User: How can a nanobody grip a site where greasy methionine and leucine side chains sit among charged groups, amides and exposed loop backbone? The target is an HTH arsR-type domain-containing protein.

Target: MSFANTFKALSHPVRREILDLLKMGKMSAGEIADQFELTGATISHHLSVLKQADLVVESREKNFIYYELNTSVLEDMMVWLADLKGSKKDENE

Starting nanobody: EVQLVESGGGLVQTGDSLRLSCAASGSTYIPSIMAWFRQAPGKQRELVARVNRDGSTLYADFAKVRFTISRDTAKQTVYLQMSSLRPEDTAVYYCAVLIKATIYWGQGTQVTVSS

A model of the two together, with the target as the first chain:
């Protein structure tokens, strides 16, 4: 399993901030852009990078495209990091 | 420093209503989003509802019919009106606000719904 794209996507601070915002539930690109002094095109690029890394997923509701956290990828990373550290005991929940 | 004060939780019976409130203070900026989350024992924290600065809302599926979120911008206060409460609504309810790309969390208020 390779996390190269995931780590690359997480390396940019704006992308980490976007992920934090998505804890508030799904958001459209416009809702996300309202939180930054950046263009909509710049935010759309960051969302594309996050989507390619599977850190976010798209959903549709009432003719709008929304973005949501993909927690499965984050969980896989947590397991990988725990294994790398050598902490095997927490695998049983 | 941003501070959130939740109130309105308690023990109620199935079918009852409750109104939660949360006042935000310590910032000169109007929150772009005010929201309620809940966390039941053994479960992850989940969004219940949020309300944007322009008044638009987003509800979780379980909340769409029975719960109403609103905000009072002058008081910087968010409300959650919960109706037709059920035992599965038992959880700690957390207030959250988004100010300048930062999320602030309240300490939570317990809602317990007995059968």
């Amino acid at each position: 399993m390779s996390f190269a794209n995931t780590f690359k996507a997480l390396s940019h601070p704006v992308r980490r901030e976007i992920l934090d915002l998505l804890k508030m539930g799904k958001m459209s690109a416009g809702e996300i852009a309202d939180q930054f002094e950046l263009t909509g095109a710049t935010i759309s690029h960051h969302l594309s990078v996050l989507k390619q890394a599977d850190l976010v997923v798209e959903s549709r509701e009432k003719n709008f495209i929304y973005y949501e956290l993909n927690t499965s990828v984050l969980e896989d990373m947590m397991v990988w990091l725990a294994d790398l550290k050598g902490s095997k005991k927490d695998e049983n929940e | 420093e941003v501070q959130l004060v939740e109130s309105g939780g308690g023990l109620v019976q199935t079918g009852d209503s409750l109104r939660l409130s949360c006042a935000a203070s310590g910032s000169t900026y109007i929150p772009s989003i005010m929201a309620w989350f809940r966390q039941a024992p053994g479960k992850q924290r989940e969004l219940v509802a949020r309300v944007n600065r322009d008044g638009s809302t987003l509800y979780a599926d379980f909340a769409k019919v029975r719960f109403t979120i609103s905000r009072d911008t002058a008081k910087q206060t968010v409300y959650l009106q919960m109706s037709s409460l059920r035992p599965e609504d038992t959880a700690v309810y957390y207030c959250a606000v988004l100010i300048k790309a930062t999320i602030y969390w309240g300490q939570g208020t317990q809602v317990t719904v007995s059968s």

Advisor: It has to cover the nonpolar atoms while offering partners to any polar groups it shields from water. At the start, binder I33, F37, L47 and I103 surround target M24, and binder R50 hydrogen-bonds to the backbone of target M24, G25 and K26. Numbering is sequential along each chain, not by an antibody scheme.

Structures and binding changes alike are a model's predictions, not measurements. Each step mutates the best design so far and is compared with it, and only improvements carry forward.

User: What do L58G and A101L do?

Advisor: They underperform in silico. Glycine removes the CDR2 side chain resting on target K26, while leucine adds CDR3 bulk where alanine grazes target L21 and Q35. The variant has no reliable placement, so the cause is unclear.

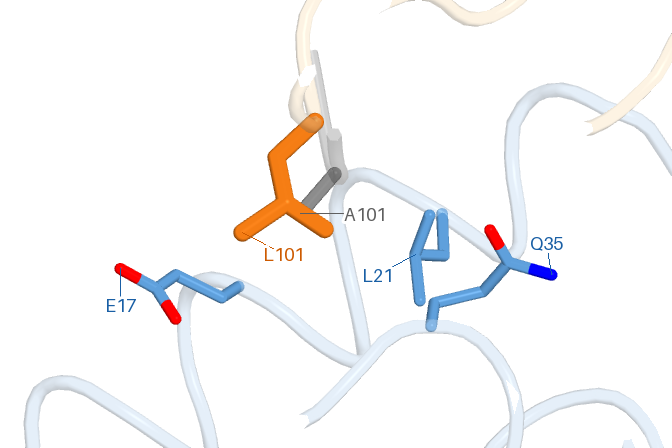
A101L near target E17, L21 and Q35, with the old side chain gray, the new one orange and target residues blue. In every panel, a dashed line is a polar contact in that particular model; a bond that most other predictions lack is treated as absent in the text.

User: And L58V with A96T?

Advisor: This pair is expected to hurt. Valine has less reach toward target K26, and threonine puts a hydroxyl in CDR3 at the edge of target M24. Either could matter, but the new contacts are uncertain.

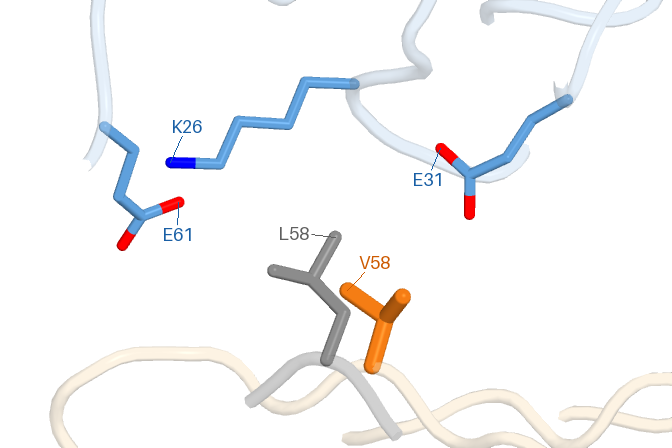
L58V with target K26, E31 and E61.

User: What about Y29A and S32F in CDR1?

Advisor: They outperform the start in silico and are kept. Position 32 trades a hydrogen bond to target Q35 for packing against E31 and Q35, plausibly covering their methylene groups. Binder A101 gains a backbone hydrogen bond to target Q35 and contact with F36. Position 29 has no consistent contact either way, though its contribution cannot be separated.

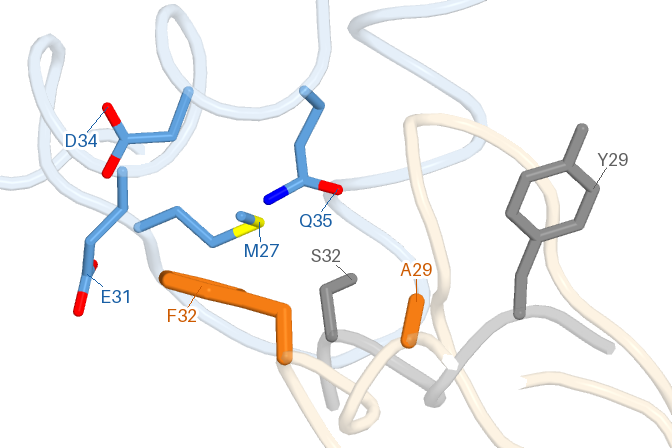
S32F and Y29A with target M27, E31, D34 and Q35.

User: How do R50F and L98T fare?

Advisor: The calculation strongly disfavors them and finds no dependable binding mode. Phenylalanine in CDR2 cannot donate arginine's hydrogen bonds to the target backbone. In CDR3, threonine offers less nonpolar surface where leucine meets target L21, M24 and Q35.

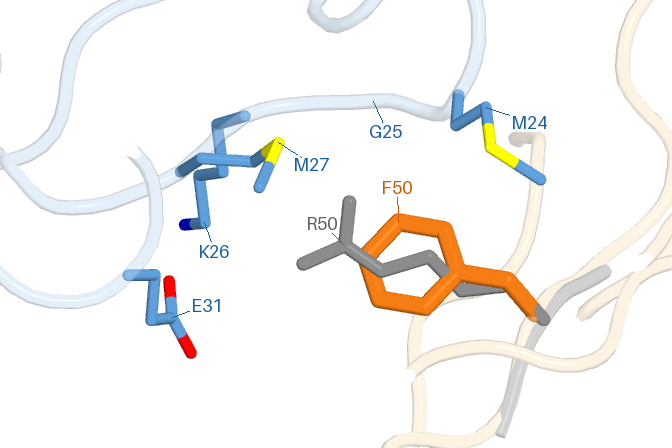
R50F overlaid on the earlier pose, with target M24, G25 and K26.

User: Suppose R50F comes with L58Q instead?

Advisor: That underperforms badly in silico, leaving the geometry unresolved. Both original residues touch target G25 and K26, so the pair probably loosens the hold on that loop.

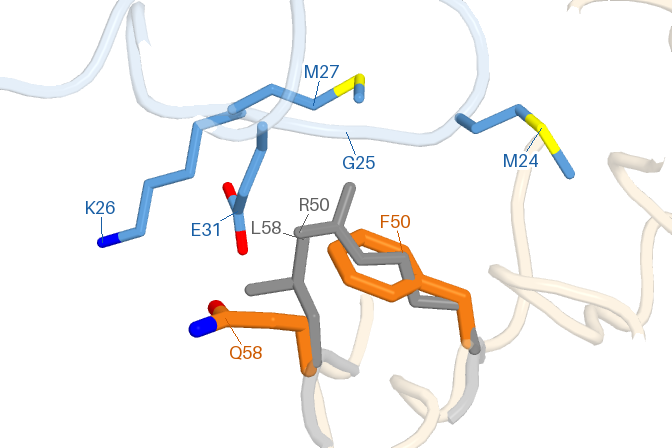
R50F and L58Q overlaid on the earlier pose, with target M24 through M27.

User: What happens with F32S and L58V?

Advisor: They are expected to hurt considerably. Serine regains its hydrogen bond to target Q35, but the ring's packing and binder A101's bond to Q35 disappear. Valine also loses leucine's contact with target G25 and K26.

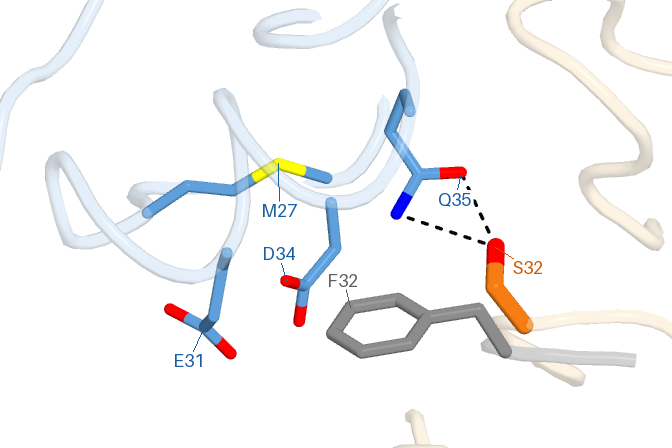
F32S with target M27, E31, D34 and Q35.

User: And R50I with L58S?

Advisor: This step is heavily disfavored by the calculation, with no trustworthy placement. Isoleucine's side chain cannot hydrogen-bond to the target loop, and serine is probably too small to cover G25 and K26 there.

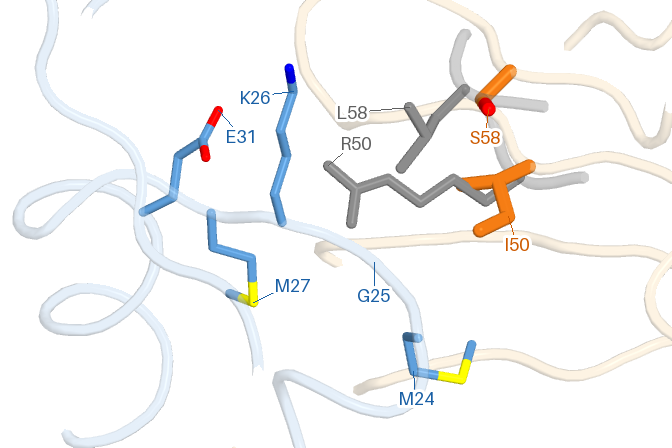
R50I and L58S with target M24, G25 and K26.

User: What comes of F32T and L98M?

Advisor: The variant underperforms in silico. Threonine hydrogen-bonds to target Q35 but gives up E31, while methionine keeps target L21 and M24 but leaves Q35. Binder A101 also loses Q35, suggesting that one hydrogen bond cannot replace the surrounding contacts.

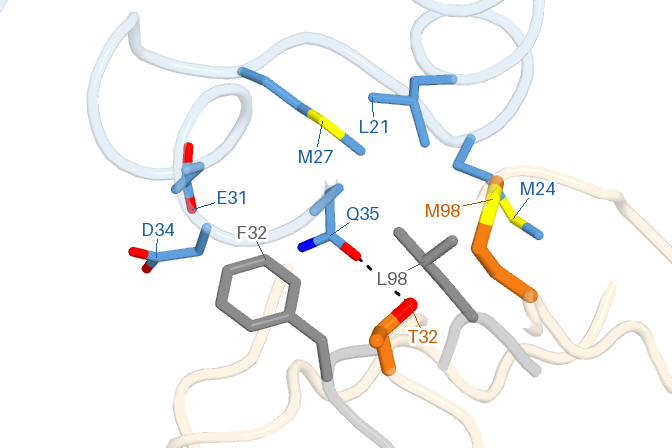
L98M and F32T with target L21, M24, E31 and Q35.

User: How about F32W and L98Y?

Advisor: These are expected to hurt. Though larger, tryptophan touches only target Q35 and tyrosine only L21, and binder A101 loses target Q35 and F36. The extra bulk seems to fit poorly.

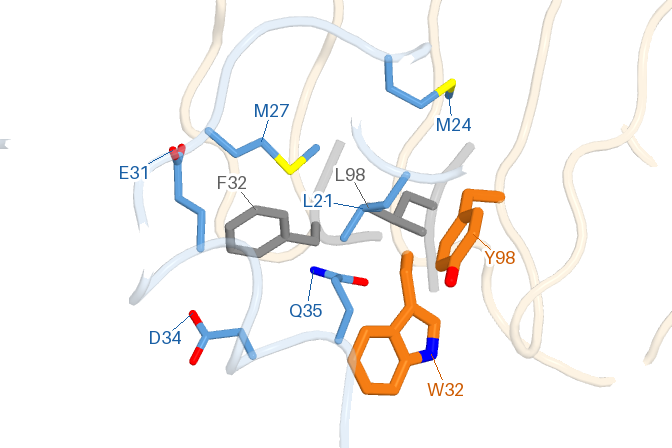
L98Y and F32W with target L21, M24, E31 and Q35.

User: What do N52M and R53K do in CDR2?

Advisor: The calculation favors them, so both carry forward. Methionine lies against target E31, replacing asparagine's hydrogen bond, and binder R50 gains packing with target G25. An exposed hydrogen bond may be worth little when water competes. Neither residue at 53 contacts the target consistently, but the credit cannot be divided.

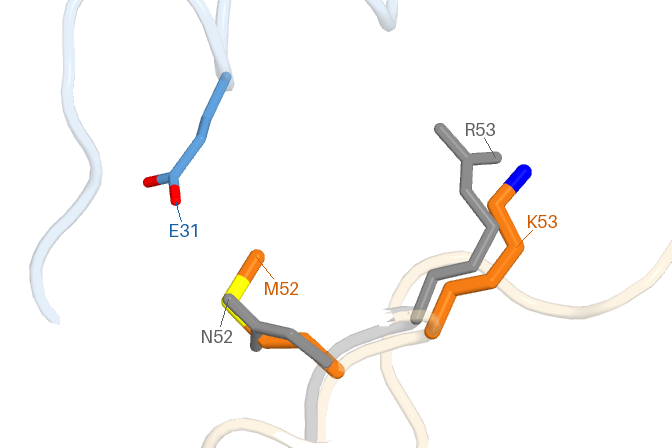
N52M and R53K with target E31.

User: And I33N with L98H?

Advisor: They underperform by a wide margin in silico. Both replace nonpolar neighbors of target M24 with polar ones, which may spoil its greasy enclosure, although the complex is too uncertain to show this.

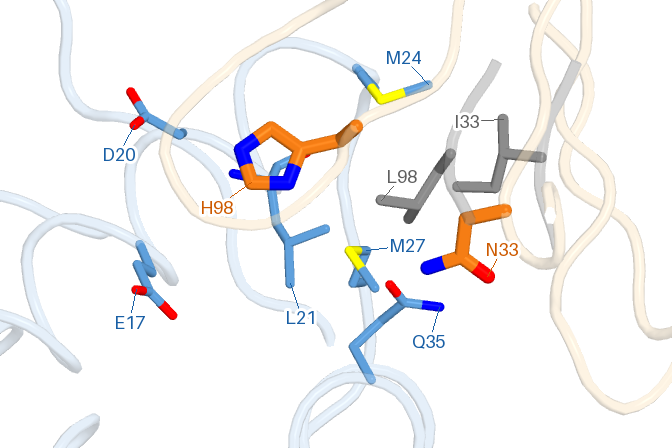
L98H and I33N with target L21, M24, M27 and Q35.

User: What about R50I and L98Y?

Advisor: They are expected to hurt greatly, and no clear pose emerges. Arginine's bonds to the target backbone become impossible, and tyrosine may crowd the space beside target L21 and M24.

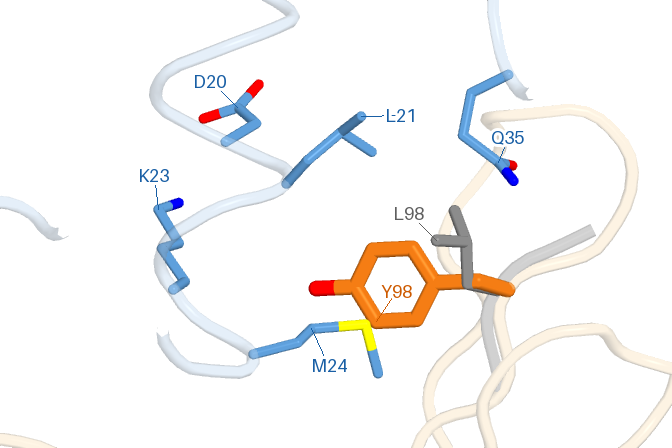
L98Y overlaid on the earlier pose, with target L21, M24 and Q35.

User: How do F32L and I33L compare?

Advisor: The calculation strongly disfavors them. The ring at 32 by now spans target M27, E31 and Q35, whereas leucine reaches only Q35. Binder L33 still touches target M24, but binder L47 and L98 lose it. Shape apparently matters as well as greasiness.

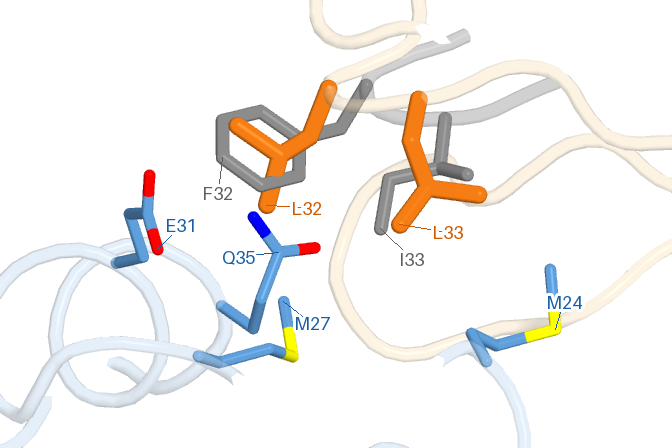
F32L and I33L with target M24, M27, E31 and Q35.

User: And R50P with I103Y?

Advisor: This pair underperforms severely in silico, without a settled placement. Proline cannot donate hydrogen bonds to the target loop and may distort the binder's strand. Tyrosine in CDR3 may be too big for isoleucine's place against target M24.

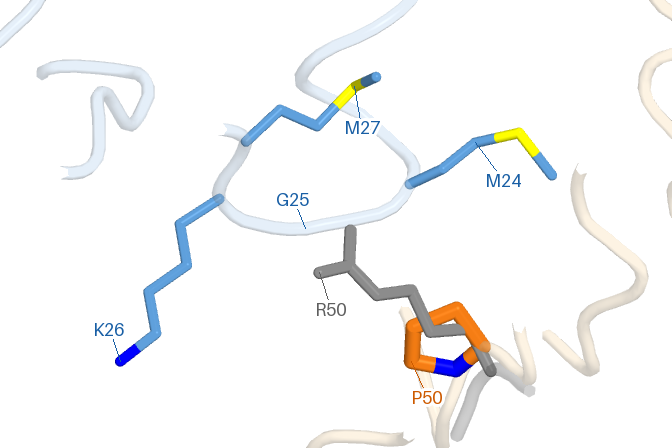
R50P overlaid on the earlier pose, with target M24 through M27.

User: What follows from L58V and A101W?

Advisor: They are expected to hurt substantially. Alanine nestles against target Q35 and F36, where tryptophan may not fit, and valine may fall short of target K26. The new contacts cannot be assigned.

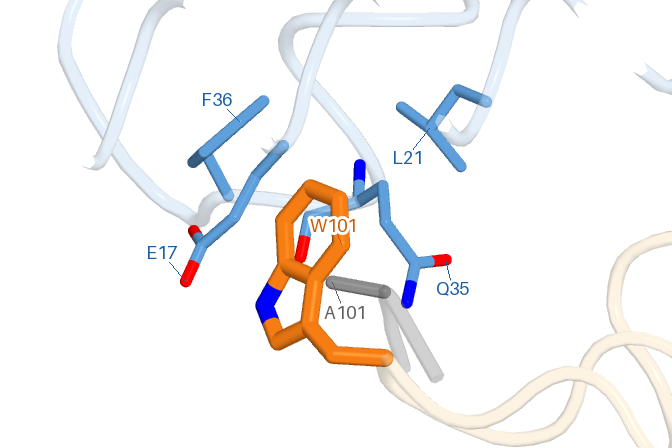
A101W with target E17, L21, Q35 and F36.

User: How about M52L and L98N?

Advisor: They are expected to help, and both are kept. Asparagine, close to leucine in size, retains target L21 and M24 and hydrogen-bonds to Q35, plausibly suiting this border between nonpolar and polar surface. Binder L52 only brushes target E31. Binder A35, K100 and A101 gain contact with target M24, Q35 and E17, respectively, while A101's contacts with Q35 and R50's bond to target G25 drop out. Neither mutation is tested alone.

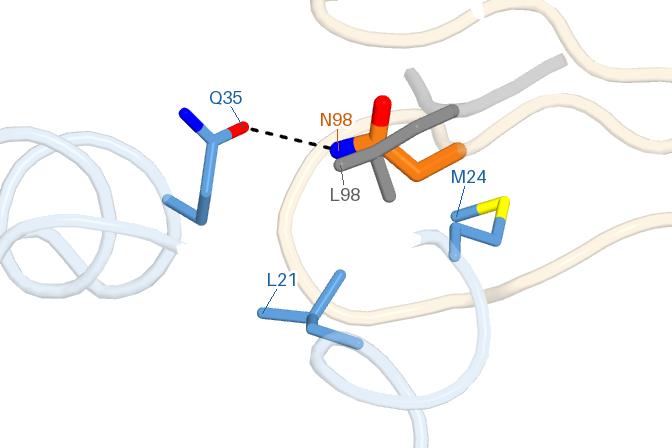
L98N with target L21, M24 and Q35.

User: What do F32H and I103V do?

Advisor: They underperform in silico. Valine preserves isoleucine's contacts with target D20, L21 and M24, but histidine loses target M27 and E31, and binder K100 leaves target Q35. That points tentatively to the smaller, more polar ring.

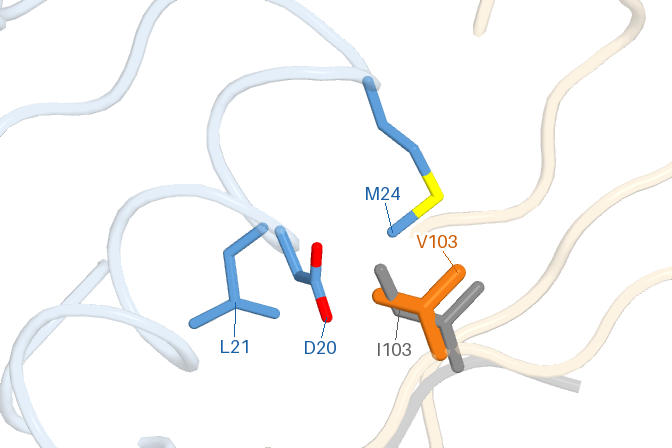
I103V with target D20, L21 and M24.

User: And F32S with N98L?

Advisor: The calculation sharply disfavors these reversions. The nanobody shifts, serine offers just a hydrogen bond to target Q35 in place of the ring's packing, and leucine keeps only target L21. Binder I33 and A35 lose target M27 and M24, respectively.

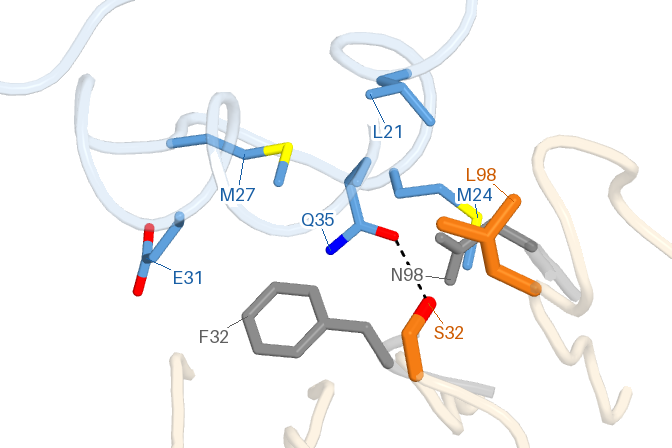
N98L and F32S with target L21, M24, M27, E31 and Q35.

User: Which design is best overall?

Advisor: The one carrying Y29A, S32F, N52L, R53K and L98N, which far outperforms the start in silico.

Final nanobody: EVQLVESGGGLVQTGDSLRLSCAASGSTAIPFIMAWFRQAPGKQRELVARVLKDGSTLYADFAKVRFTISRDTAKQTVYLQMSSLRPEDTAVYYCAVNIKATIYWGQGTQVTVSS

In its confidently predicted interface, binder K100 forms a salt bridge with target E37 and hydrogen-bonds to the backbone of D34. Binder A101 shows a backbone bond to target Q35, despite that bond's absence in the earlier comparison.

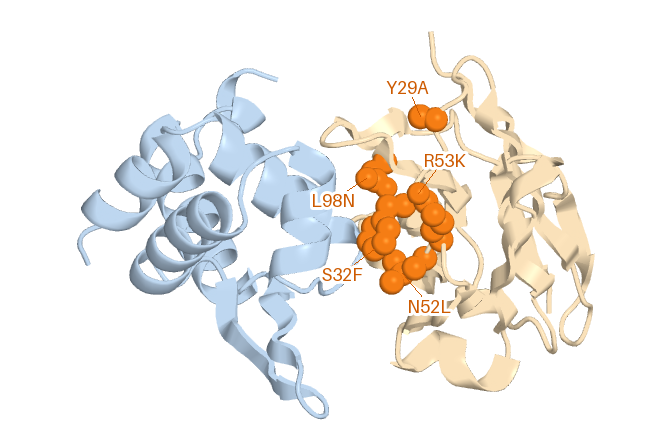
The final complex, with the target pale blue, the binder pale orange and side chains that differ from the start as orange spheres.

User: So what does this target want from a binder?

Advisor: The predictions favor a nonpolar enclosure for target M24, built from binder I33, A35, F37, L47 and I103. They also favor arginine at 50 to bond with the target's loop backbone, leucine at 58 beside that loop, and phenylalanine at 32 across target M27, E31 and Q35. Near target Q35, they prefer a compact amide at 98 and a small residue at 101.

Because mutations come in pairs, these preferences are inferences. The calculations argue against replacing binder R50 or F32, shortening L58, making position 33 polar, or putting bulky rings at 98, 101 or 103.